Substitutions in a minibinder against a RimL family acetyltransferase

The target is an acetyltransferase of the RimL family.

Target sequence: MPGPTFQSGERVSLRPVEEDDLDAFARARSDPDLRVPLCLDTQQNREALEEFHEETISGGDGRWFVVSADEATVGAVMFPDLREGDGVADLAYWILPEHQGEGFGREAVSLLLEYGFEELRLHRVRADCLATNDASRGLLESLGFSREGRFREAVFQNGTYVDTLRYGLLESEWRDR

Starting binder sequence: GFPVNETVLIEPHEFLRFIGIKEPKKLLKKNPRVEVLILEIDGDIADVRIKIFVGDKVVEKKHGEMKLDILMEFVKQ

Every structure and outcome here is predicted by a model, and none has been measured in the lab.

1. The K67P mutant ranks far lower than its parent, the best design so far, which here is the starting binder. In the parent, K67 lies in binder strand 4 and forms a backbone-to-backbone hydrogen bond with target E148. The model cannot place the mutant on the target with confidence. Proline has no amide hydrogen to donate and restricts the backbone, so it probably disrupts this pairing of strands.

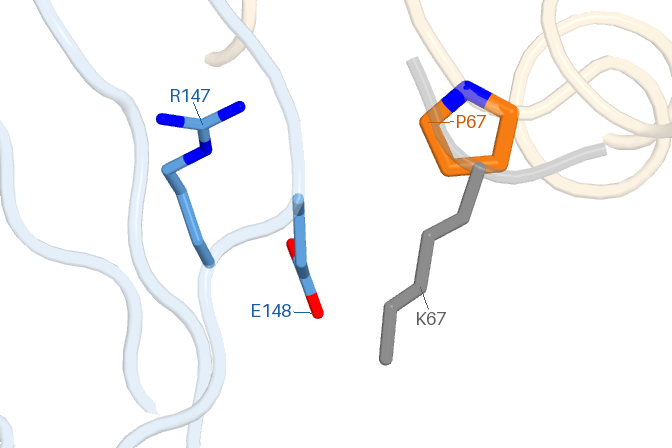
K67P is shown with target R147 and E148, with the old side chain in gray, the new one in orange and the target's residues in blue. Only one of the repeated predictions is pictured each time, with dashes for its possible hydrogen bonds; the description keeps to bonds found in a majority of the models.

2. With I70E, the binder underperforms the parent in silico by a wide margin. I70, in binder helix 3, rests against target E148, whereas the mutant has no reliable binding geometry. The likely problem is that a nonpolar contact gives way to a negative charge beside another carboxylate.

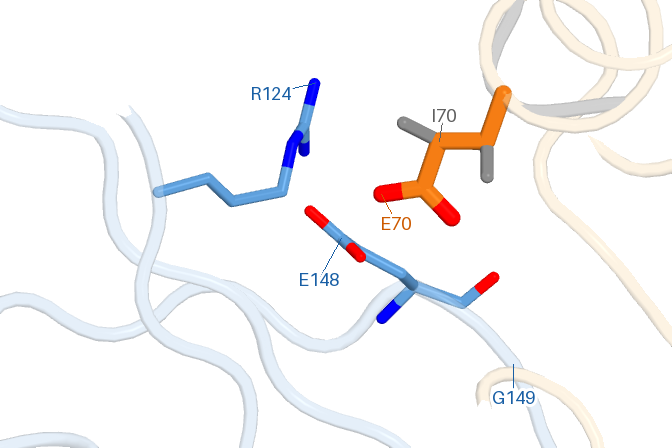
I70E is overlaid on the parent's pose, with target R124, E148 and G149.

3. K67Y makes the binder far less likely to bind than the parent, by the model. No dependable complex emerges, although tyrosine, unlike proline, could in principle keep the backbone hydrogen bond to target E148. That contact alone therefore does not explain the result. Perhaps the position favors a flexible, positive side chain near the target's glutamate over a bulky ring.

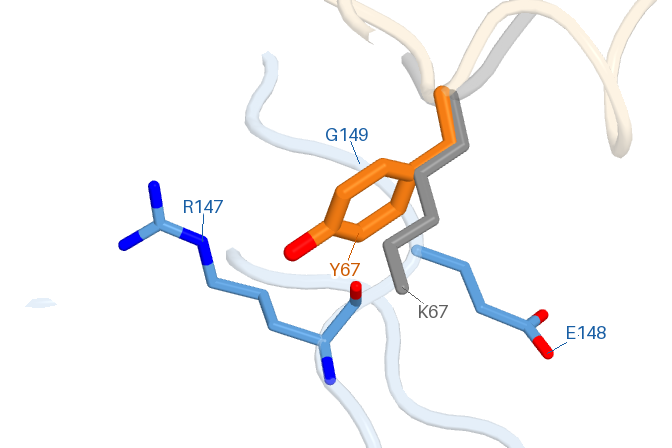
K67Y is superimposed on the parent's pose, alongside target R147, E148 and G149.

4. The G64F mutant falls far below the parent in rank. G64, in binder strand 4, only grazes target R150, F151 and R152, but its neighbors H63 and E65 hydrogen-bond to the target's backbone. With phenylalanine here, the binder's placement becomes uncertain. Light contact need not mean spare room, and a large ring may well crowd the paired strands or the binder's own fold.

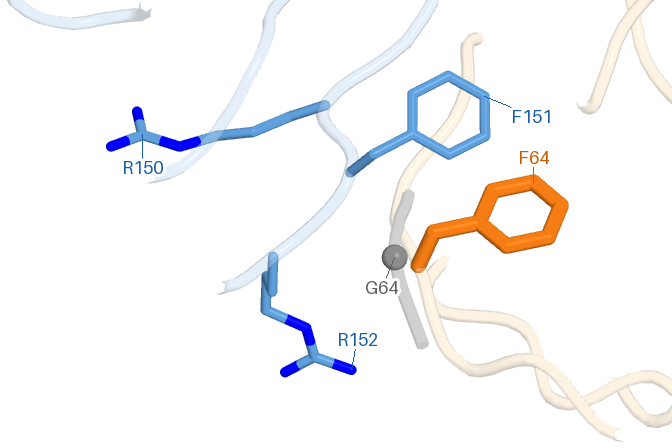
G64F appears with target R150, F151 and R152.

5. I19Q greatly underperforms the parent in silico. From binder helix 1, I19 makes a hydrophobic contact with the ring of target F151, and after the substitution the model finds no convincing way to dock the binder. Glutamine's polar amide prefers water or hydrogen-bond partners, which plausibly makes it a poor cover for this nonpolar surface.

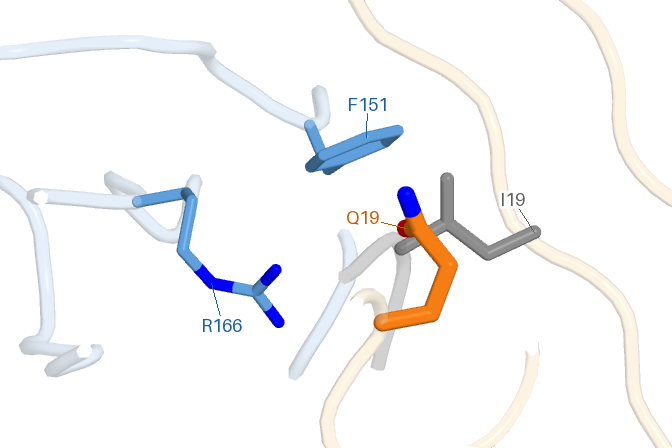
I19Q is drawn beside target F151 and R166.

6. By the model, H63N is less likely to bind than the parent. H63, in binder strand 4, pairs its backbone with that of target R152 and also lies against that residue. The mutant's docking is unresolved, though the drop is smaller than for the preceding mutants. Asparagine is a relatively poor strand former, so it may loosen the pairing while also giving up the contact surface of the histidine ring.

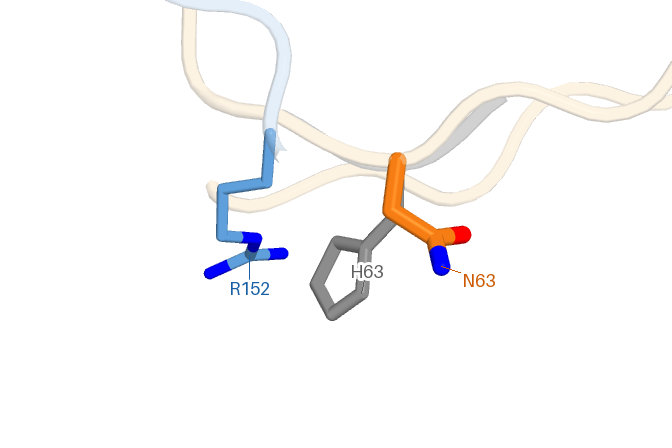
H63N is shown next to target R152.

7. The double mutant R17T with E73Y ranks much lower than the parent. Before the change, R17 in binder helix 1 forms a salt bridge with target D81 while lying against the like-charged target R83, and E73 in binder helix 3 forms a salt bridge with target R124. Neither replacement carries a charge, and no trustworthy complex is predicted. Losing these ion pairs may be the cause, but the effects of the two substitutions cannot be separated.

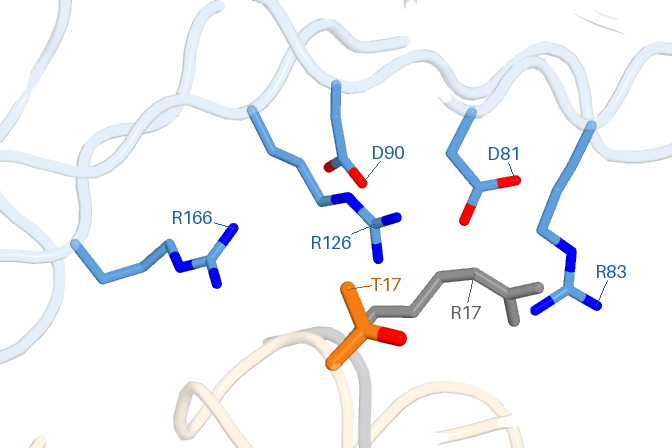
R17T is shown among target D81, R83, D90, R126 and R166.

8. E73D leaves the binder far behind the parent in silico. Aspartate keeps the negative charge that binder E73 offers to target R124, yet the model no longer settles on a bound arrangement. The side chain is shorter by one methylene, which suggests that the salt bridge depends on reach as well as charge. Aspartate is also less favorable in a helix than glutamate, and that may add to the cost.

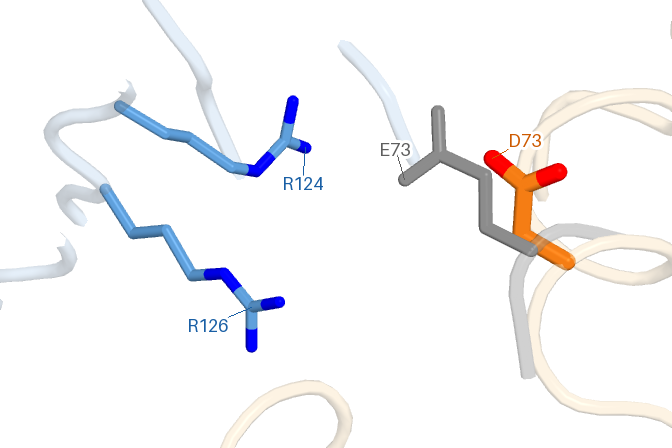
E73D appears with target R124 and R126.

9. Together, E14W and I19F make the binder much less likely to bind than the parent, by the model. In binder helix 1, E14 forms salt bridges with target R83 and R126, despite the nearby negative charge of target D86, and I19 touches target F151. The mutant cannot be positioned reliably. Tryptophan removes the charge that suits the arginines, and phenylalanine changes the shape of a hydrophobic contact, so either or both could be responsible.

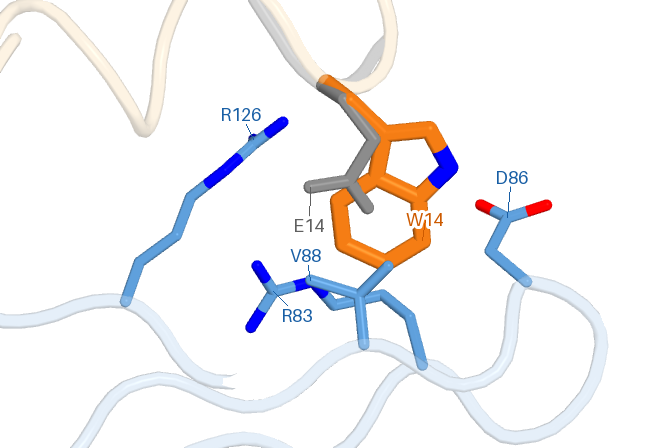
E14W is laid over the parent's pose, with target R83, D86, V88 and R126.

10. Combining F18W with I70A gives a mutant that ranks far lower than the parent. F18, in binder helix 1, nestles among target R126, E148, F151 and R166, and its backbone hydrogen-bonds to that last arginine. Binder I70 meets target E148 from helix 3. The mutant's interface is too uncertain to interpret. Tryptophan may be too large for the space and alanine too small to keep the contact, but neither is tested alone.

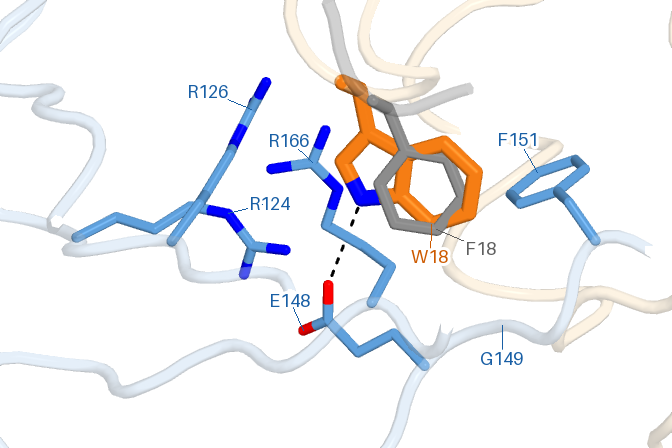
F18W is drawn with target R124, R126, E148, G149, F151 and R166.

11. In silico, E73I underperforms the parent heavily. Isoleucine cannot replace the salt bridge from binder E73 to target R124, and the prediction yields no well-defined complex. Taken with E73D, this suggests that the position needs both the charge and the length of glutamate. It also means that E73Y could by itself account for the drop in mutant 7.

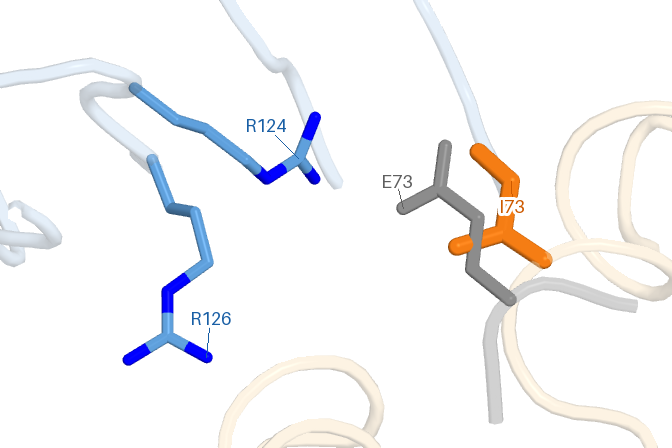
E73I is shown beside target R124 and R126.

12. The mutant carrying I19W and F74Q is, by the model, far less likely to bind than the parent. Binder I19 normally sits against target F151, while F74 in binder helix 3 only brushes target R126. Where the mutant would sit is unclear. Tryptophan may overfill the space, and glutamine may weaken packing within the binder. All three replacements at position 19 fit a preference for a compact hydrophobic residue, although only I19Q isolates that position.

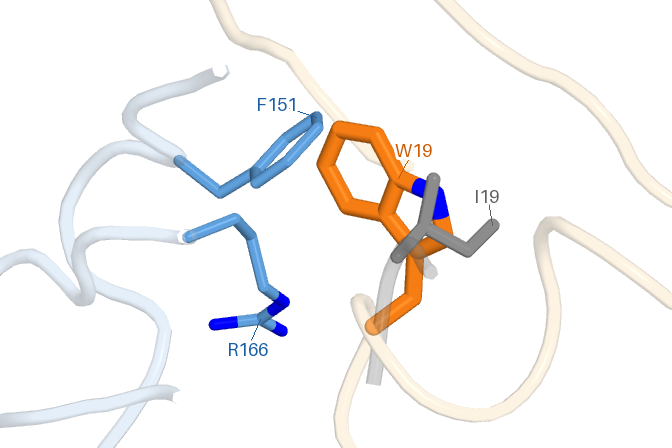
I19W is overlaid on the parent's pose, next to target F151 and R166.

13. R17Y ranks far higher than the parent and is carried forward as the new parent. Binder R17 pairs with target D81, but at the price of holding a positive charge close to target R83. Y17 lies against both of those residues, and its backbone hydrogen-bonds to target R166. Elsewhere, binder H13 gains a hydrogen bond to target D86, and binder K25 loses its salt bridge with target D81. A broad, neutral ring probably suits this patch of mixed charges because it supplies contact surface without repulsion. Threonine in mutant 7 also removes the charge, but it is much smaller and comes with E73Y.

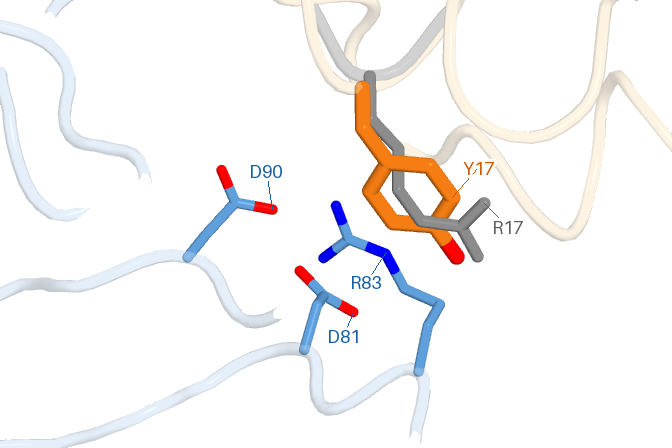
R17Y appears with target D81, R83 and D90.

14. Adding F18L and D47N produces a mutant that greatly underperforms the R17Y parent in silico. Binder F18 still fits among target R126, E148, F151 and R166 in that parent, while D47 in binder strand 3 has only marginal contact with target R152. The model offers no credible placement for the mutant. Leucine lacks the flat aromatic face that suits neighboring rings and arginines, making it the likelier cause, but removing a negative charge near target R152 could also matter.

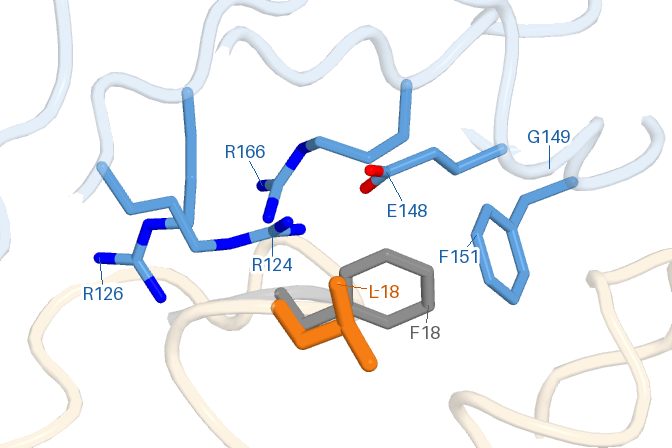
F18L is shown among target R124, R126, E148, G149, F151 and R166.

15. H63T with K67R outperforms the R17Y parent in silico, and both substitutions are kept. In binder strand 4, T63 preserves the backbone pairing with target R152 and exchanges histidine's packing for a further hydrogen bond to that residue. Binder R67 keeps the backbone hydrogen bond to target E148, though it does not rest against that residue as K67 does in this parent. Threonine favors strands more than asparagine does, and arginine retains the flexibility and charge that proline and tyrosine lack. This may explain the contrast with earlier mutants at these positions, but neither substitution can take the credit alone.

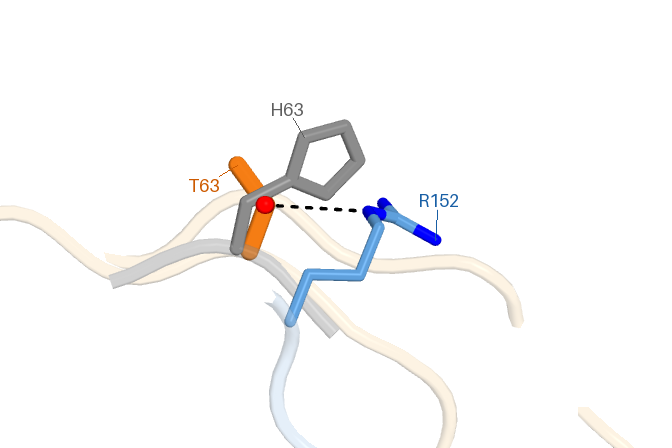
H63T is drawn next to target R152.

The best design overall carries R17Y, H63T and K67R, and it ranks far higher than the starting binder.

Final binder sequence: GFPVNETVLIEPHEFLYFIGIKEPKKLLKKNPRVEVLILEIDGDIADVRIKIFVGDKVVEKKTGEMRLDILMEFVKQ

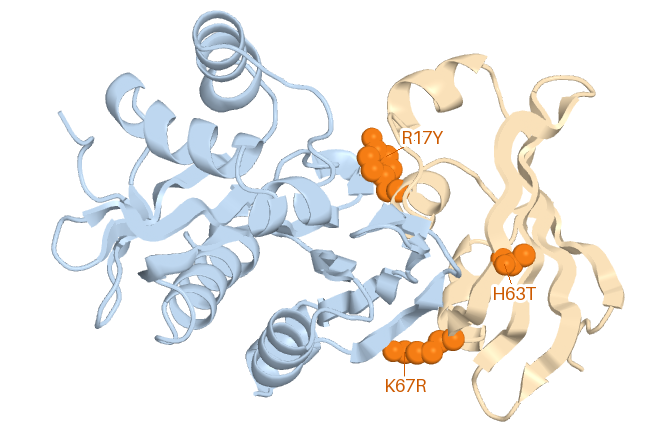
The whole final complex shows the target in pale blue and the binder in pale orange, with the side chains introduced by R17Y, H63T and K67R as orange spheres.

Against this target, the predictions favor a binder strand that pairs with the target's backbone, with binder positions 63, 65 and 67 meeting target R152, R150 and E148, respectively. The best combination tried has a small, polar strand former at binder position 63, glycine at 64 and a long, positive side chain at 67. Proline or tyrosine at 67, phenylalanine at 64 and asparagine at 63 are all disfavored.

Beside that strand, the model prefers close-fitting hydrophobic cover for target F151, which binder F18, I19, I50 and M66 supply in the final design, and a nonpolar binder I70 against target E148. Glutamine at binder position 19 and glutamate at 70 are best avoided. Resizing the hydrophobic residues at 18, 19 or 70 also looks risky, although that evidence comes only from double mutants.

Around this core, the predictions favor side chains matched to the local charge. Binder position 73 needs glutamate for target R124, as neither a shorter acid nor a hydrophobic residue replaces it. The final design also pairs binder E14 with target R83 and binder D47 with target R152, though neither position is varied alone. Where the target presents opposite charges together, at D81 and R83, the model favors the neutral ring of tyrosine at binder position 17 over an arginine that attracts one and repels the other.